# Side-chain changes in a minibinder for ribosomal protein cS23

The target is the eukaryotic small ribosomal subunit protein cS23.

Target sequence: MQKFVWKVVCLENKIAICLDQQLADKTSPVTEYFFWPQSDAWDELNKLLESKPWITLSNRIFVLNILTDLINYWDEKKSFDQSDWPLLKEKFPDVVFIYIK

Starting binder sequence: MSERERFLLRAAEAFESGIRDPRFTESAKRNFRAGLREVRRGEPSPRTIRQGKVNILQLAEKREEAARRQ

Modelled complex:
Amino acid sequence: MQKFVWKVVCLENKIAICLDQQLADKTSPVTEYFFWPQSDAWDELNKLLESKPWITLSNRIFVLNILTDLINYWDEKKSFDQSDWPLLKEKFPDVVFIYIK
Amino acid sequence: MSERERFLLRAAEAFESGIRDPRFTESAKRNFRAGLREVRRGEPSPRTIRQGKVNILQLAEKREEAARRQ
Repeated sequence: MQKFVWKVVCLENKIAICLDQQLADKTSPVTEYFFWPQSDAWDELNKLLESKPWITLSNRIFVLNILTDLINYWDEKKSFDQSDWPLLKEKFPDVVFIYIK
Repeated sequence: MSERERFLLRAAEAFESGIRDPRFTESAKRNFRAGLREVRRGEPSPRTIRQGKVNILQLAEKREEAARRQ
């Protein structure tokens, strides 16, 4: 079964989100990056995933649940600082968090 | 019936289904109950709209699975 992985770039006052597909030891992009809250990343990613008929309904639901929880948590905290990384990995072990300097 | 009213009805149905579904954690069900209250009031927050859209898909998948077993 192919596995999907969210990647999140943690920036000042925003996050950038994309979905990758993990195939054995390689990953390939499923989507480009979308920003939150600067744009409605949830809506854009939901529409994009719906447009890809090769993604099963079950997989789409699974990744959307993670995305929904992630965005809600960001909205509560308003930042994902590097000091938050241990808690973020505990709450979202399947999400790849990327910090840029 | 408007698109908004149709969404509210579908989201309410989906939240109710999730609340009764033993596969969801109590934490998830608390969110569904809060969302259901907002939807019934006709004033769902953006957070509840997103959760409602996901729950609608989950109910659709559940119904498709049930249909295949018959």

Nothing here is measured in a laboratory: every structure is computed, and every effect is judged from the predicted interface.

## Variant 1

Q: What does R47N+V54Y+E61L, all in binder helix 3, do to the starting design?

A: It brings a large predicted loss, with no reliable placement on the target. Originally, binder R47 rests against target N72, V54 grazes target W42, L64, N65 and T68, and E61 lies against target L57, S58 and I61, hydrogen bonding to S58. Shortened reach, added bulk or the missing hydrogen bond could each matter.

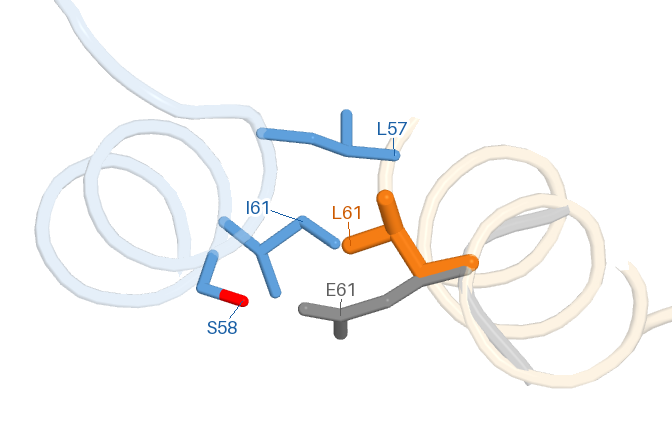
E61L is laid onto the earlier design's pose beside target L57, S58 and I61, with the old side chain gray, the new one orange and target residues blue. Throughout, dashed lines are the polar contacts of just the one model drawn; the text counts only contacts that most of the models share.

## Variant 2

Q: How does L57F+E61R fare?

A: It is expected to be a much weaker binder. Binder L57 normally nestles against target L57, R60 and I61, a largely greasy patch. A rigid ring may fit there poorly, and arginine at 61 reverses a charge next door. The complex is too uncertain to tell which matters.

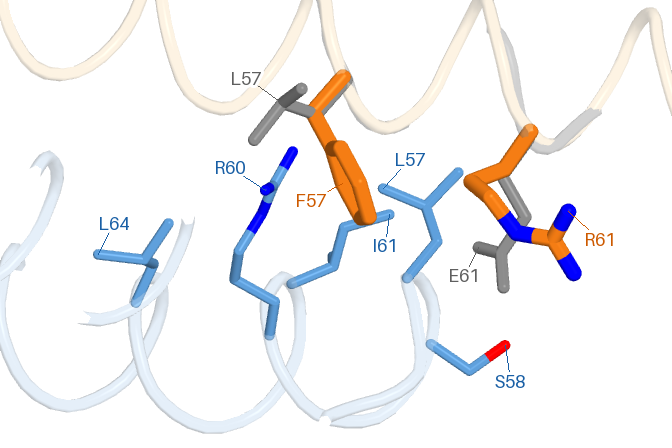
L57F+E61R is overlaid on the earlier pose, with target L57, S58, R60, I61 and L64.

## Variant 3

Q: What about R50K+E61Y?

A: The calculation strongly disfavors it and finds no convincing arrangement. In the starting design, binder R50 leans on target W42, hydrogen bonds to N72 and forms a salt bridge with D75. Lysine keeps the charge but lacks arginine's flat, branched tip. Tyrosine at 61 may also be too bulky.

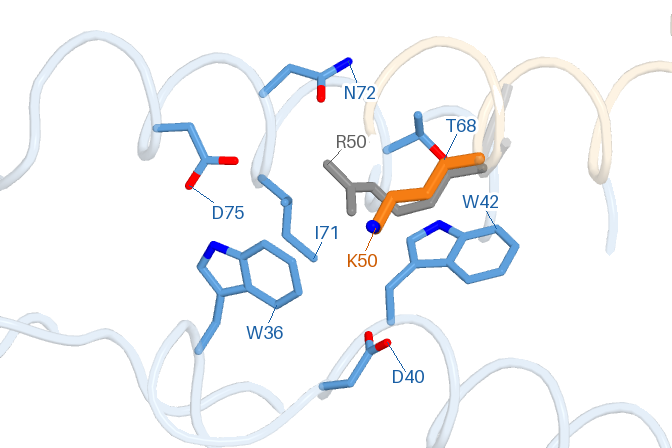
R50K is shown with target W36, D40, W42, T68, I71, N72 and D75.

## Variant 4

Q: What follows from G35A+A60K, in binder helices 2 and 3?

A: A large predicted gain, making this the best design so far, and both substitutions carry forward. Neither original residue holds a lasting contact with the target. Binder K60 now reaches target L57, plausibly covering it with the hydrocarbon part of its side chain. A35 stays off the interface, though alanine generally steadies a helix better than glycine. Either could contribute.

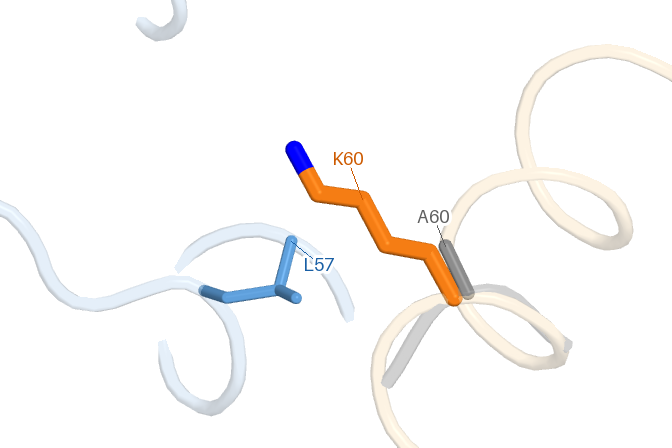
A60K is shown beside target L57.

## Variant 5

Q: Next comes R50W+E64A, in helix 3. What is the effect?

A: It is expected to hurt badly, and the binder's position becomes uncertain. In the best design so far, binder R50 lies against target W36 and W42, while E64 only brushes target L57. Arginine can pair its positive charge with aromatic rings, which neutral tryptophan cannot replicate. That is a plausible cause, although E64A is not tested alone.

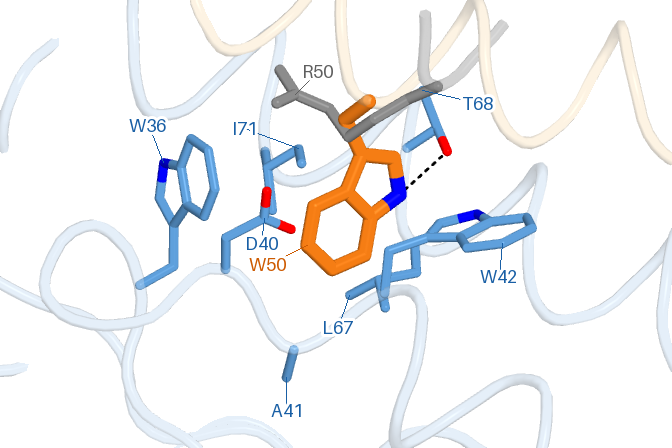
R50W appears with target W36, D40, A41, W42, L67, T68 and I71.

## Variant 6

Q: How does L57I+E61V compare?

A: It is expected to reduce affinity sharply, with no dependable docking. Both binder positions face the patch around target L57 and I61. Isoleucine and valine are hydrophobic, but they branch close to the backbone, which changes their reach and suits helices less well. Greasiness alone is apparently insufficient.

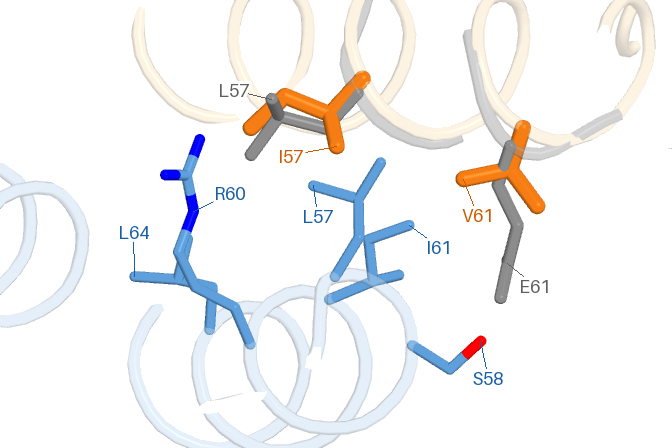
L57I+E61V is drawn with target L57, S58, R60, I61 and L64.

## Variant 7

Q: What happens with R41A+E61L, in helices 2 and 3?

A: The calculation favors it, and it becomes the best design so far. Binder L61 keeps glutamate's neighbors, target L57, S58 and I61, but gives up the hydrogen bond to S58. Leucine plausibly suits this mostly nonpolar spot better than a charge does. Position 41 has no persistent contact before or after, though an indirect effect is possible. E61L also appears in variant 1, which casts suspicion on R47N or V54Y there, although the backgrounds differ.

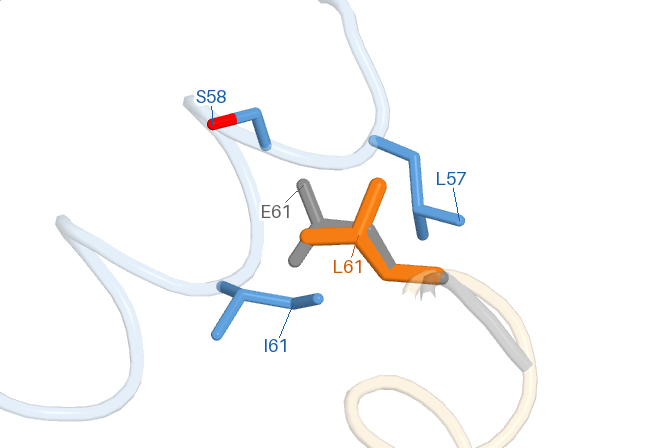
E61L is shown against target L57, S58 and I61.

## Variant 8

Q: Where does R50L+L61M lead?

A: To a large predicted loss, without a trustworthy complex. Leucine at binder position 50 removes the long, charged side chain beside target W36 and W42. Methionine at 61 stays hydrophobic but is more flexible, and may sit less snugly against target L57, S58 and I61.

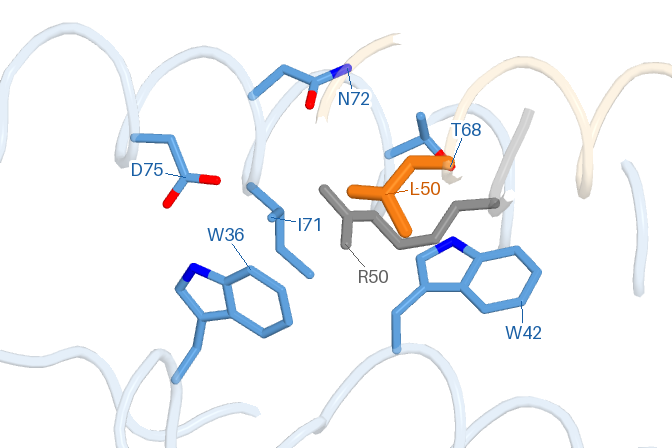
R50L is pictured with target W36, W42, T68, I71, N72 and D75.

## Variant 9

Q: What is the verdict on R47K+Q58R+E64Q?

A: It is expected to be a weaker binder and is set aside. Binder K47 still meets target N72, and Q64 skims target L57 as glutamate does. Where Q58 only grazes target I61, R58 lies against it and hydrogen bonds to N65. The interface looks richer, so the contacts do not explain the decline.

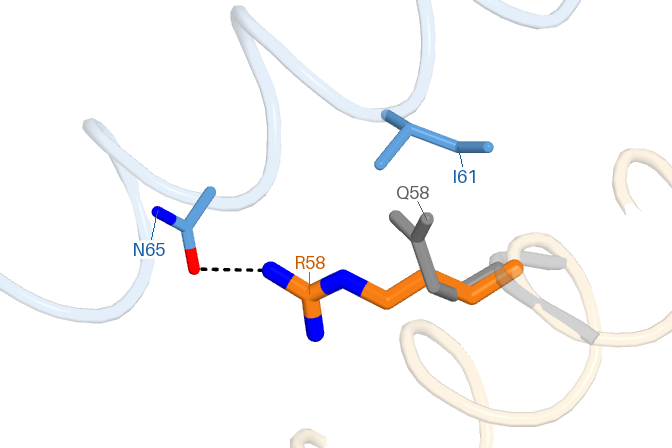
Q58R is shown with target I61 and N65.

## Variant 10

Q: What does K53Y+L57T do?

A: It is expected to hurt greatly, leaving the docking unresolved. Binder K53 lays its chain along target W42 and forms a salt bridge with D43, which tyrosine cannot make. Threonine at 57 offers less hydrophobic surface to target L57, R60 and I61. Either change could be enough.

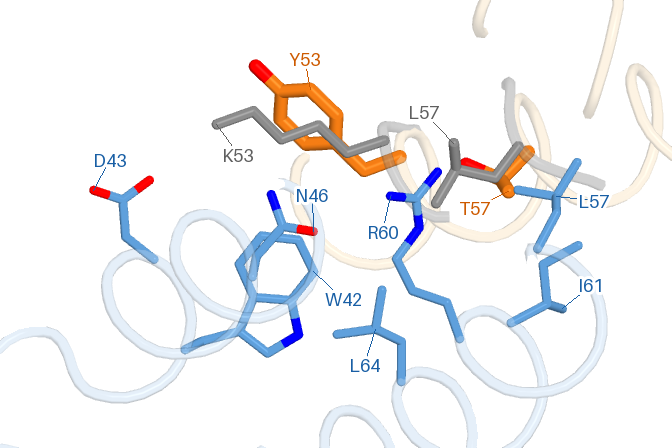
K53Y+L57T appears with target W42, D43, N46, L57, R60, I61 and L64.

## Variant 11

Q: And K53E+L61F?

A: This pair is strongly disfavored, and no credible complex emerges. Glutamate at binder position 53 would face target D43 with a like charge, replacing attraction with repulsion. Phenylalanine at 61 may also crowd target L57, S58 and I61.

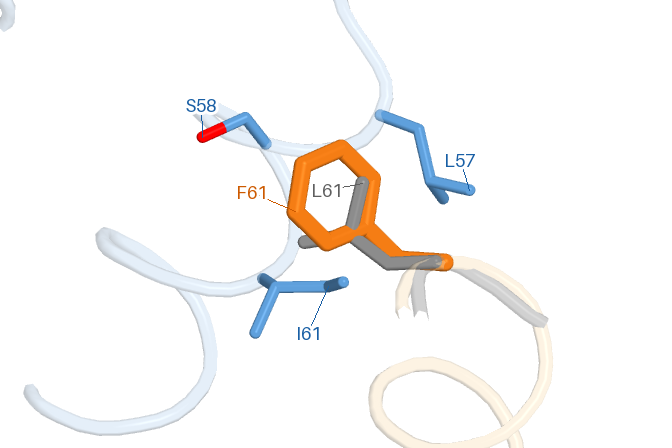
L61F is drawn beside target L57, S58 and I61.

## Variant 12

Q: What comes of R47L+L57F?

A: Predicted affinity falls steeply, and the binder has no settled position. Leucine at 47 offers polar target N72 no hydrogen-bonding group. L57F now features in two heavy losses, consistent with a ring fitting poorly against target L57, R60 and I61, but it has a companion each time.

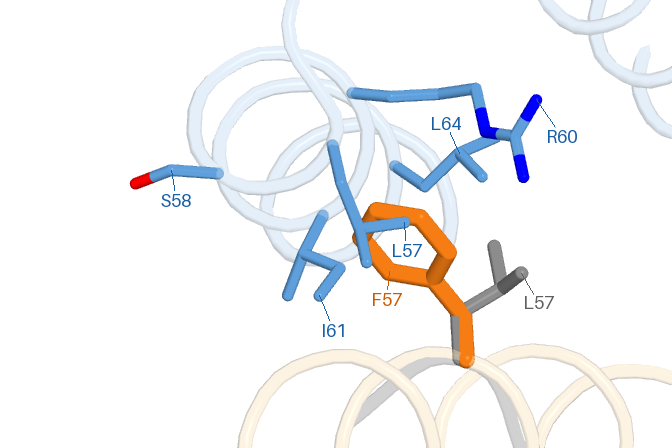
L57F is superimposed on the earlier pose, with target L57, S58, R60, I61 and L64.

## Variant 13

Q: How about R47T+V54S?

A: A much weaker binder is expected, with its placement in doubt. In the best design so far, binder V54 sits against target W42 and R47 reaches target N72. Serine would cover less of the tryptophan, and threonine may fall short of the asparagine.

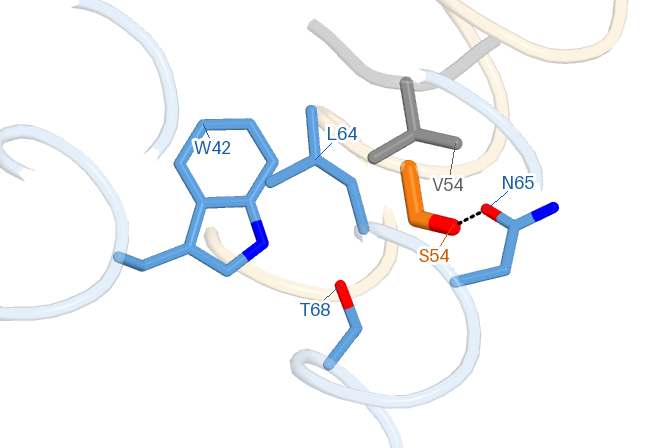
V54S is shown with target W42, L64, N65 and T68.

## Variant 14

Q: What is the effect of E16R+Q58K, in helices 1 and 3?

A: The prediction is essentially unchanged, so neither is kept. Binder position 16 stays off the interface. K58 turns a light touch on target I61 into a firmer one and hydrogen bonds to N65. As in variant 9, these added contacts come with no net predicted benefit.

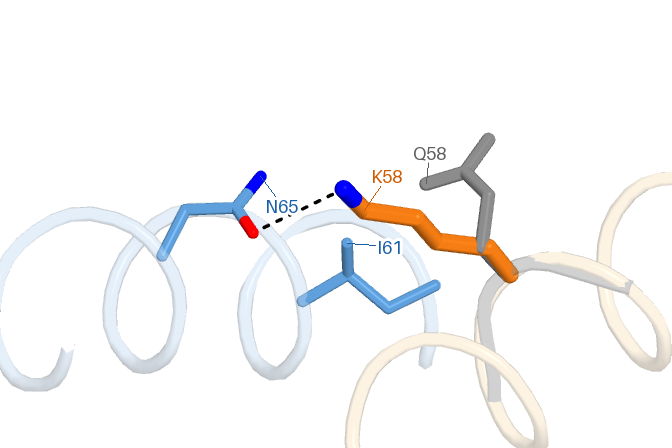
Q58K appears beside target I61 and N65.

## Variant 15

Q: How does R50E+E64D fare?

A: The predicted loss is large, and the complex cannot be modelled reliably. Glutamate at binder position 50 brings negative charge toward the electron-rich rings of target W36 and W42, with D75 nearby. E64D shortens a side chain that only skims target L57, so position 50 is the likelier cause.

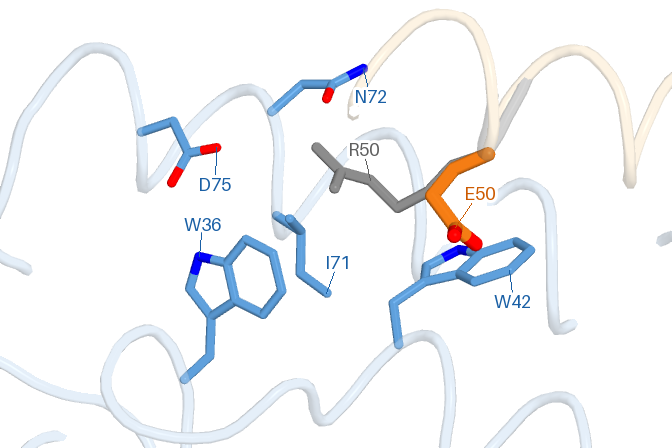
R50E is placed on the earlier pose, with target W36, W42, I71, N72 and D75.

## Variant 16

Q: What follows from L9E+F32W+A67R, spread across binder helices 1, 2 and 3?

A: It is expected to enhance affinity, and all three enter the best design so far. None of these positions holds a lasting target contact, before or after. Elsewhere, binder Q58 settles more firmly against target I61. A subtle shift in the binder's fold is conceivable, but the contacts give no direct explanation.

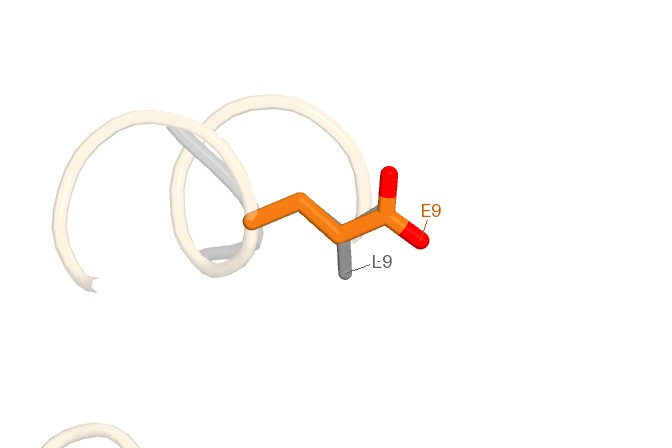
L9E is shown with no target residue close enough to draw.

## Variant 17

Q: What does R47S+R50Q+E64G do?

A: It is expected to hurt severely and is not kept. Binder S47 only brushes target T68 and N72, Q50 keeps target W42 but loses W36, and G64 loses touch with target L57. Binder Q58 also leaves target I61. New contacts appear, with binder Q51 hydrogen bonding to target N65 and V54 meeting target L64, but they apparently cannot compensate.

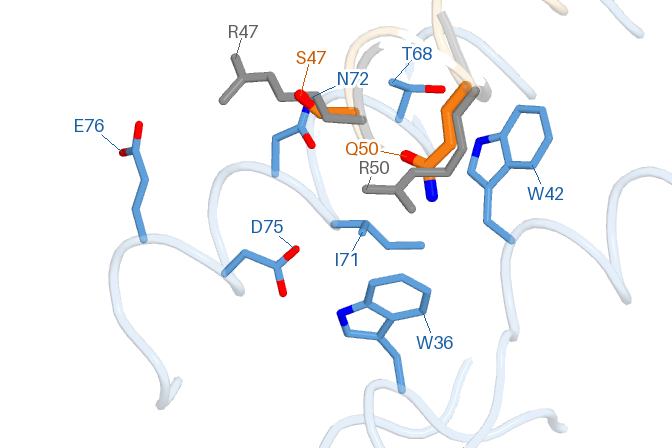
R47S+R50Q is drawn with target W36, W42, T68, I71, N72, D75 and E76.

## What the target wants

The overall best is variant 16, a large predicted gain over the start with a confidently modelled interface. It carries L9E+F32W+G35A+R41A+A60K+E61L+A67R.

Final binder sequence: MSERERFLERAAEAFESGIRDPRFTESAKRNWRAALREVRAGEPSPRTIRQGKVNILQLKLKREEARRRQ

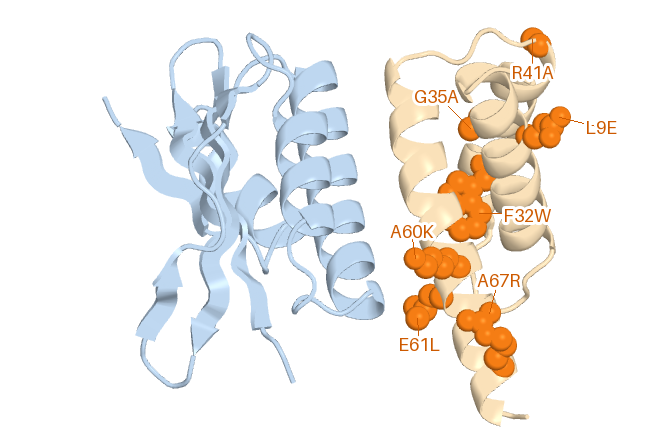
The final complex shows the target in pale blue and the binder in pale orange, with side chains that differ from the start as orange spheres.

Binder helix 3 carries the interface. At one end, the predictions favor long, positive side chains: R47 against target N72, R50 against target W36 and W42, and K53 along target W42 with a salt bridge to D43. Binder V54 adds a compact hydrophobic contact with that same tryptophan.

At the other end, they favor leucines at binder positions 57 and 61, covering target L57 and I61 along with neighboring R60 and S58. Binder K60 flanks target L57, and Q58 lies against target I61 and hydrogen bonds to N65. Longer, positive residues at 58 show no advantage in the combinations tried.

The calculation disfavors variants that replace R47, R50 or K53, even with lysine for arginine, and those that put aromatic residues, or ones branched near the backbone, at 57 or 61. Because substitutions always come in groups, these are patterns rather than isolated effects. They point to preserving the positive charges around the target's tryptophans and matching its hydrophobic patch in shape as well as greasiness.